# Editing a minibinder against an HPt domain-containing protein

The target is an HPt domain-containing protein from the Bacteroidota/Chlorobiota group, possibly a single domain of it.

Target sequence: MKLPEDPFIRELLPEFVDTWIQDIGAQFNALIEAKNWDDLYRFGHTLKGSCFQFGLDNIAAQGIELMGYAKEHDLDNAFKMGDILRNSFVEIKTELENNPDFK

Its site is mostly helical. Target residues F8, I9, L12, F16, W20 and F54 offer hydrophobic surface, alongside acidic E11, E15, D23 and D39. The binder, an 83-residue minibinder, meets them with two helices.

Starting binder: SERERRSIRIALAYLELQAQRVERARRRGEDRRSPDERKRKAARVVKRFIRRNLTSEAAIEEFMEILSDRFPDFLEAFLRLLQ

Here is the predicted structure of the unmutated complex.
Amino acid sequence: MKLPEDPFIRELLPEFVDTWIQDIGAQFNALIEAKNWDDLYRFGHTLKGSCFQFGLDNIAAQGIELMGYAKEHDLDNAFKMGDILRNSFVEIKTELENNPDFK
Amino acid sequence: SERERRSIRIALAYLELQAQRVERARRRGEDRRSPDERKRKAARVVKRFIRRNLTSEAAIEEFMEILSDRFPDFLEAFLRLLQ
Repeated sequence: MKLPEDPFIRELLPEFVDTWIQDIGAQFNALIEAKNWDDLYRFGHTLKGSCFQFGLDNIAAQGIELMGYAKEHDLDNAFKMGDILRNSFVEIKTELENNPDFK
Repeated sequence: SERERRSIRIALAYLELQAQRVERARRRGEDRRSPDERKRKAARVVKRFIRRNLTSEAAIEEFMEILSDRFPDFLEAFLRLLQ
């Protein structure tokens, strides 16, 4: 995944990525297990909006997919999104750690 | 300026994420200290970002108006971090 070039995004990006990894790890499976479709939809909506603003269009698209799965109550596909989302942010985190321009 | 308005949008996107986390923690019955700690951390991150990226008084006022309207829970923590 290509890192965003905007210096304002790059400045806040490490904290943004760490926040999402923590949130996915702490809360996503619990929402799935509880079949909490309303909160799962909101999770996807926040993912879509925040990732668009941070230039992470691929992950924003994953947020849109999750919103669709929540709306349809599609448990199997919603469940699969947990690893997909986590891996997407971990890839960015690895790129940040390997780039000396990011602190 | 357009650069400053973009900086505001980025900061607001970060705050929206943090507000969702705080609300989910509250619904789960987590300790009140945990949500307050998240608010304080988010306020620190945003303050540092805003101080580096908003230089005009008009842009700072615009951000503070939006913060007051959309994120009142974060406003107090943010004001305490200003000089």

All structures and outcomes here are predicted by computation, not measured. Each trial edits the template, meaning the best design so far.

## 1. F49Y

Q: Binder F49, on helix 2, rests against target F8, E11 and L12. If we introduce F49Y, should we expect the binder to improve?

A: Yes, a large improvement is expected, and the edit joins the template. Tyrosine keeps that packing and hydrogen-bonds to the backbone of target F8. Its hydroxyl probably anchors a ring that already fits.

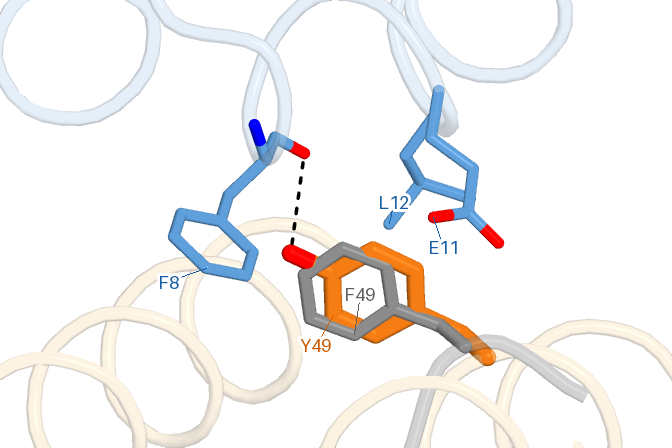
F49Y beside target F8, E11 and L12, with the old side chain gray, the new one orange and target residues blue. The close-ups each come from a single predicted structure, whose polar contacts are dashed; a bond that most other predictions lack is treated as absent in the text.

## 2. Y14F/Q18N

Q: On binder helix 1, Y14 contacts target L12 and hydrogen-bonds to E15, while binder Q18 grazes target E15 and T19. Does Y14F/Q18N cost us any predicted binding?

A: No, it gains predicted binding, and both edits are kept. Binder F14 loses the hydrogen bond but adds packing against target F16; binder N18 only brushes target T19. A nonpolar ring may suit this patch, though neither edit can be credited alone.

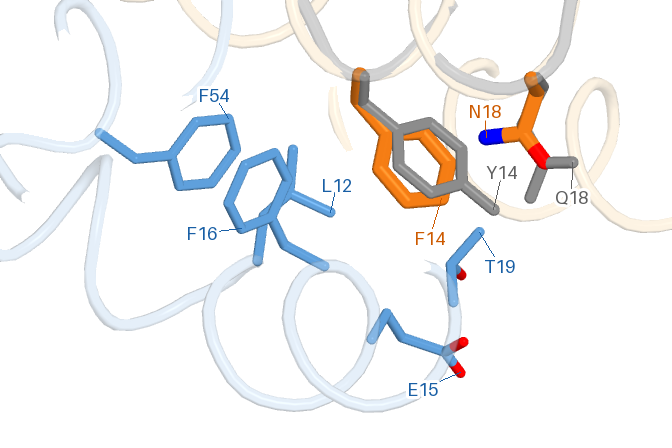
Y14F/Q18N with target L12, E15, F16, T19 and F54.

## 3. A13N/R27Y/R38Q

Q: On helix 1, binder A13 sits against target S50, Q53 and F54, and binder R27 forms a salt bridge with target D39. Binder R38, on helix 2, skims target Q27. Is A13N/R27Y/R38Q predicted to be a poorer binder than the template?

A: Yes, far poorer in the prediction, so the template stands. The variant cannot be placed reliably on the target, leaving no contacts to explain the result. Crowding at binder position 13 is one possibility.

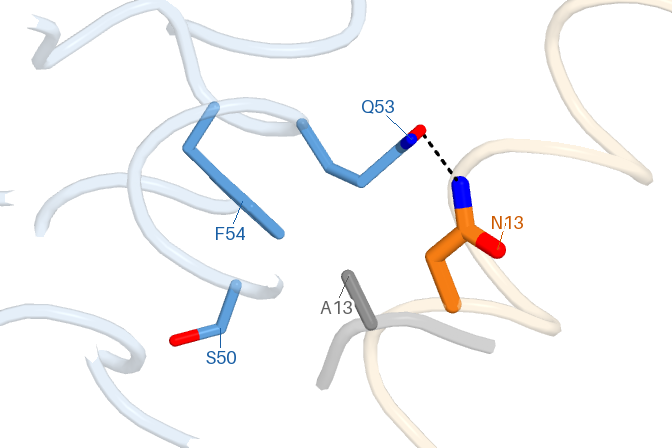
A13N with target S50, Q53 and F54.

## 4. Y49L

Q: Binder Y49 contacts target F8, E11 and L12 and hydrogen-bonds to the F8 backbone. Could you tell me whether Y49L loses or gains predicted affinity?

A: It loses a great deal of predicted affinity and is dropped. Leucine reaches the same residues but makes no hydrogen bond. Since phenylalanine also trails tyrosine, the hydroxyl probably matters.

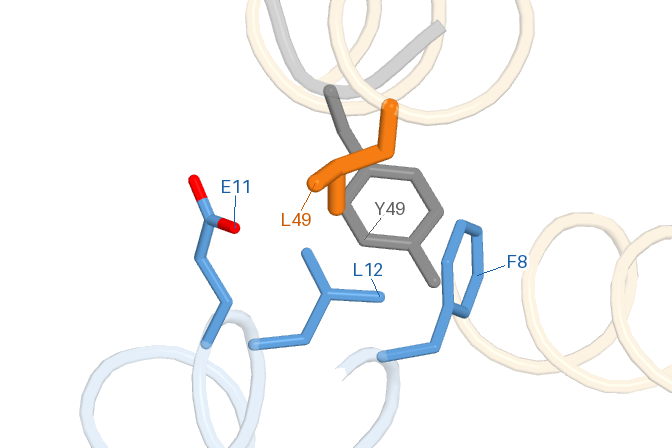
Y49L with target F8, E11 and L12.

## 5. R6L

Q: Binder R6, early in helix 1, forms a salt bridge with target D6 and leans on F8. Can you tell me whether R6L damages the modelled interface?

A: No, predicted binding benefits, and the template takes the edit. Leucine only grazes target D6 and F8. Binder I10 shifts from target F8 to L12, and binder Y49 loses its packing against target F8. The salt bridge seems dispensable, but these contacts do not clearly explain the gain.

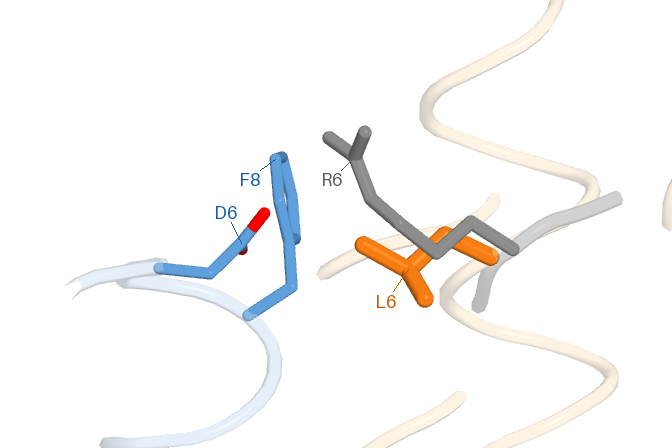
R6L with target D6 and F8.

## 6. L6I/A13V/R24K

Q: Binder L6 skims target D6 and F8, and binder A13 meets target S50, Q53 and F54. Binder R24, also on helix 1, pairs with target D23, hydrogen-bonds to Q27 and contacts D39 and F43. With L6I/A13V/R24K, should we expect improvement?

A: No, expect a steep decline; the template stays. Binder I6 contacts target F8 and binder V13 keeps alanine's partners, but the lysine scarcely reaches target D39, R42 and F43. Losing arginine's network could be responsible, as could placing β-branched residues in a helix.

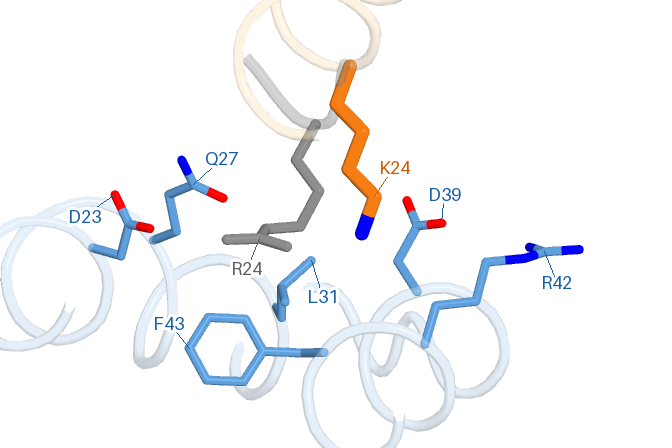
R24K with target D23, Q27, L31, D39, R42 and F43.

## 7. N18L

Q: Binder N18 lightly touches target T19. Does N18L cost us anything in predicted binding?

A: Yes, predicted binding falls, so asparagine stays. Leucine's contact with target T19 is just as faint, although binder F14 gains contacts with target T19 and F54. The contacts leave the loss unexplained; this marginal position may prefer a polar side chain.

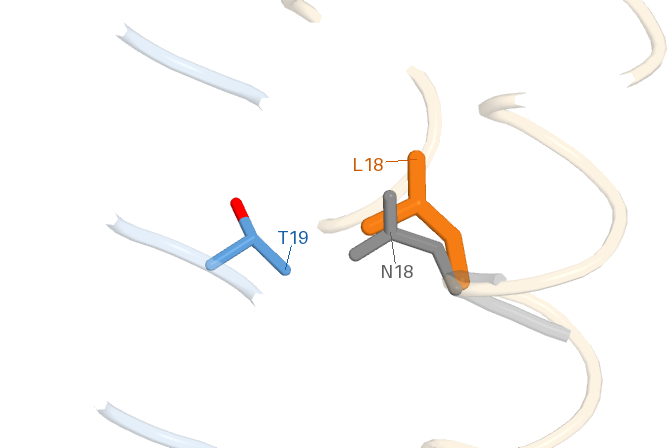
N18L with target T19.

## 8. F14M

Q: Binder F14 lies against target L12, E15 and F16. Is the F14M variant expected to bind more poorly than the template?

A: Yes, it is predicted to be a much poorer binder and is discarded. No dependable bound arrangement emerges. Flexible methionine may be an inadequate substitute for a flat, rigid ring.

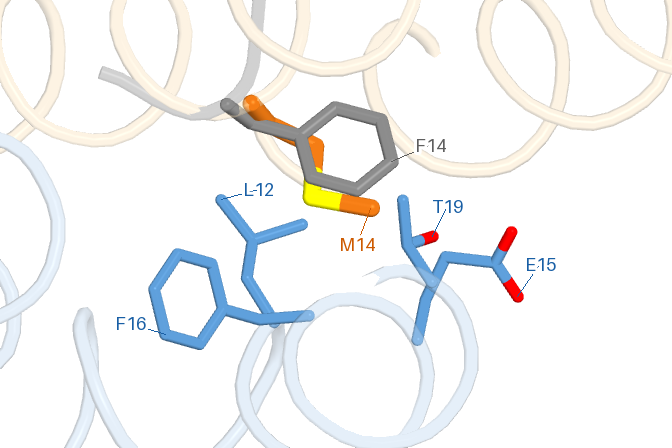
F14M with target L12, E15, F16 and T19.

## 9. F14W/R52K

Q: Binder F14 covers target L12, E15 and F16, while binder R52, on helix 2, pairs with target E11. Does F14W/R52K lose or gain predicted affinity?

A: Predicted affinity drops sharply, and neither edit is kept. Tryptophan retains the ring's contacts and adds target T19, while lysine preserves the salt bridge. Nothing in these contacts explains such a drop, though tryptophan may be too bulky.

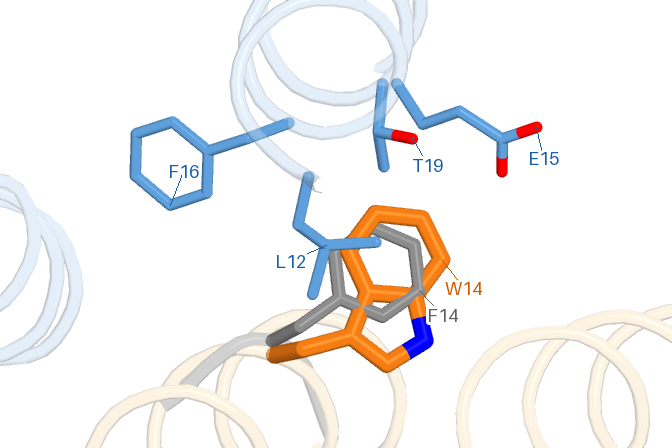
F14W with target L12, E15, F16 and T19.

## 10. I10L

Q: Binder I10, on helix 1, nestles among target I9, L12, Q53 and F54. Would you be able to tell me whether I10L damages the modelled interface?

A: No, predicted binding holds, and the template is unchanged. Leucine trades target L12 for F8, and binder A13 loses touch with target F54. The patch seems to accept either aliphatic shape.

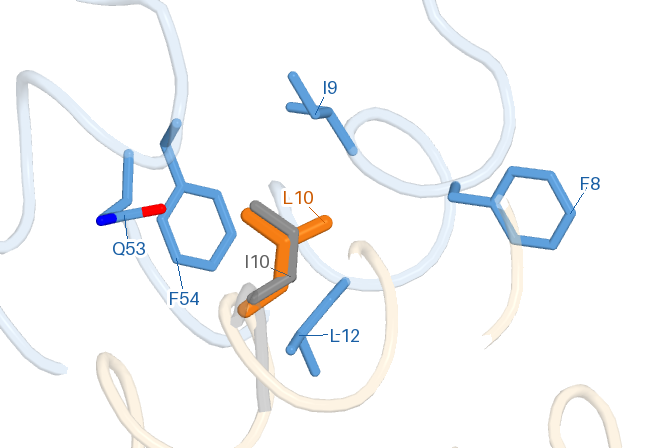
I10L with target F8, I9, L12, Q53 and F54.

## 11. R27M/Y49L

Q: Binder R27 pairs with target D39, close to the target's like-charged R42. Binder Y49 hydrogen-bonds to target F8 and contacts E11 and L12. If we introduce R27M/Y49L, should we expect a better binder?

A: No, expect a large decline; both edits are dropped. The binder's placement becomes uncertain. Y49L is already very costly alone, so it may account for much of the loss.

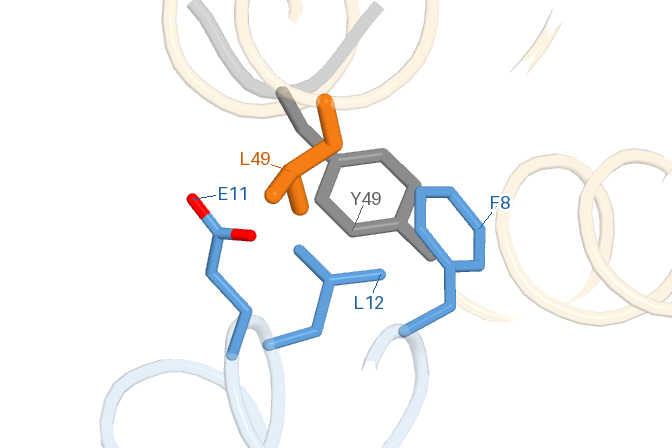
Y49L with target F8, E11 and L12.

## 12. S7V/Q20E/E23R

Q: Along helix 1, binder S7 grazes target F8, binder Q20 contacts target T46, and binder E23 has no lasting target partner. Does S7V/Q20E/E23R cost any predicted binding?

A: No, predicted binding improves, and all three enter the template. Valine settles against target F8, while glutamate contacts target R42 despite lying near acidic D39. Binder R23 stays unengaged, and binder R21 gains a salt bridge with target D23. Better coverage of target F8 is a plausible reason, but no edit is isolated.

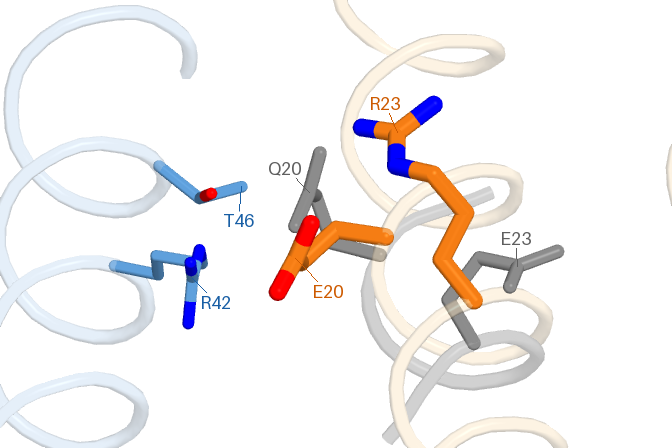
Q20E/E23R with target R42 and T46.

## 13. V7I/E20T/R28Q

Q: Binder V7 contacts target F8, binder E20 contacts target R42, and binder R28, late in helix 1, brushes target Q27 and A30. Is V7I/E20T/R28Q a poorer binder in the prediction?

A: No, it is predicted to be about equivalent, so the template remains. Isoleucine still meets target F8, while threonine and glutamine hydrogen-bond to target T46 and Q27, respectively. These bonds may merely repay the cost of displacing water.

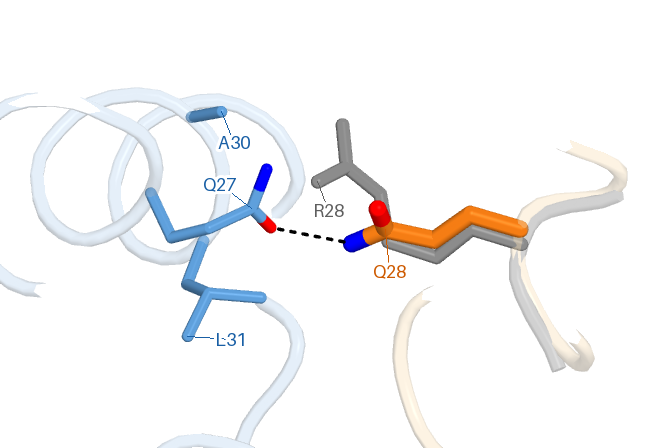
R28Q with target Q27, A30 and L31.

## 14. R21I/R27H

Q: Binder R21, on helix 1, contacts target T19 and pairs with D23; binder R27 pairs with target D39 and touches R42. Could you say whether R21I/R27H loses or gains predicted affinity?

A: Neither gain nor loss is predicted, and the template stands. Isoleucine touches target D23, histidine makes no steady contact, and binder R38 gains a hydrogen bond to target Q22. Both salt bridges appear expendable, perhaps because water competes for these charges.

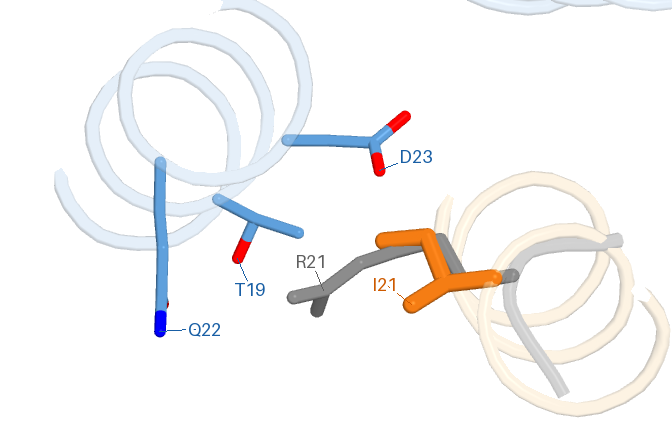
R21I with target T19, Q22 and D23.

## 15. F14Y/R21L/R38K

Q: Binder F14 meets target L12, E15 and F16, binder R21 meets target T19 and D23, and binder R38 lacks a steady target contact. Does F14Y/R21L/R38K damage the modelled interface?

A: No, binding is expected to hold, and the template is retained. Tyrosine keeps the packing and hydrogen-bonds to target E15, leucine touches target D23, and lysine stays unengaged. Binder positions 21 and 27 lose their salt bridges. Tyrosine seems tolerable here, although opposing effects could cancel.

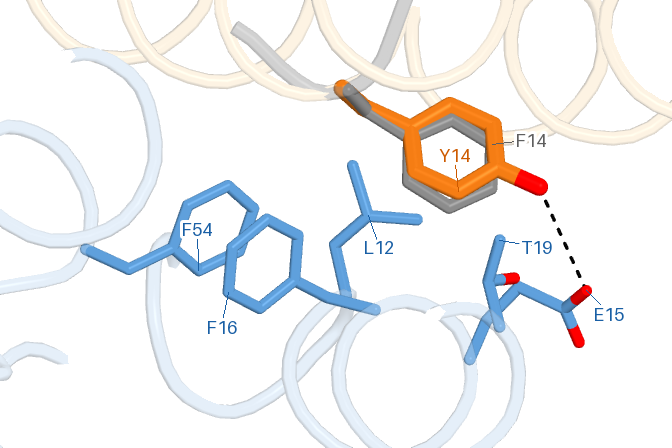
F14Y with target L12, E15, F16, T19 and F54.

## 16. R27K/L82S

Q: Binder R27 pairs with target D39 beside R42, while binder L82, in a loop, has no lasting target contact. Should we expect R27K/L82S to improve the binder?

A: No, expect no meaningful change; neither edit is kept. Lysine preserves the bridge to target D39 and serine remains unengaged, while binder R21 loses its bridge to target D23. Either positive side chain apparently serves at binder position 27.

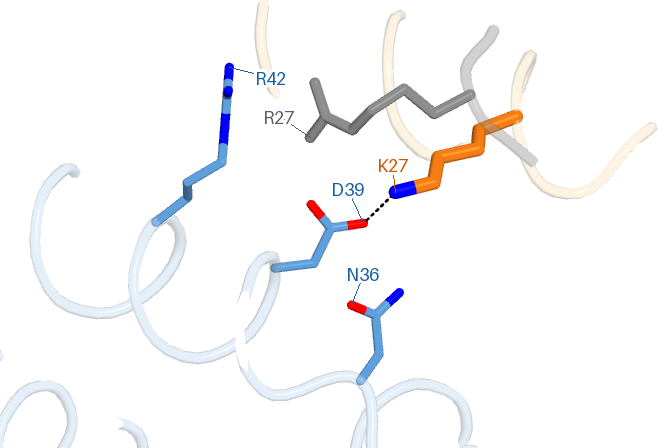
R27K with target N36, D39 and R42.

## What this target wants

The best design comes from trial 12 and carries R6L/S7V/Y14F/Q18N/Q20E/E23R/F49Y. It is predicted to be far better than the start, with a confidently modelled interface.

Final binder: SERERLVIRIALAFLELNAERVRRARRRGEDRRSPDERKRKAARVVKRYIRRNLTSEAAIEEFMEILSDRFPDFLEAFLRLLQ

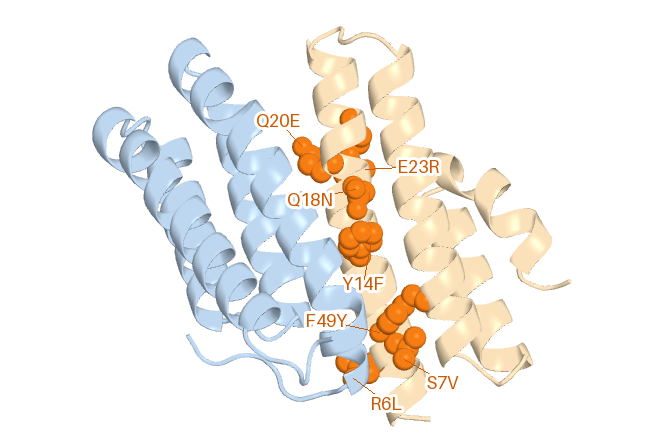
The final complex, with the target pale blue, the binder pale orange and side chains that differ from the start as orange spheres.

The predictions most clearly favor tyrosine at binder position 49, bonded to the backbone of target F8, and a phenylalanine-sized ring at binder position 14, over target L12, E15 and F16. They also favor leucine over arginine at binder position 6. Aliphatic side chains at binder positions 7, 10 and 17 cover more of the hydrophobic surface, though 17 is never varied.

With less certainty, because the evidence comes from combined edits, they favor keeping the binder's small A13 and its R24, which pairs with target D23. Binder K41 and R52 complement target E15 and E11, although the need for those charges is untested. Binder positions 20, 21, 27 and 28 appear more permissive.

In the binder, the predictions argue against leucine at 18 or 49 and methionine at 14. More tentatively, they disfavor tryptophan at 14, lysine at 24 and larger residues at 13.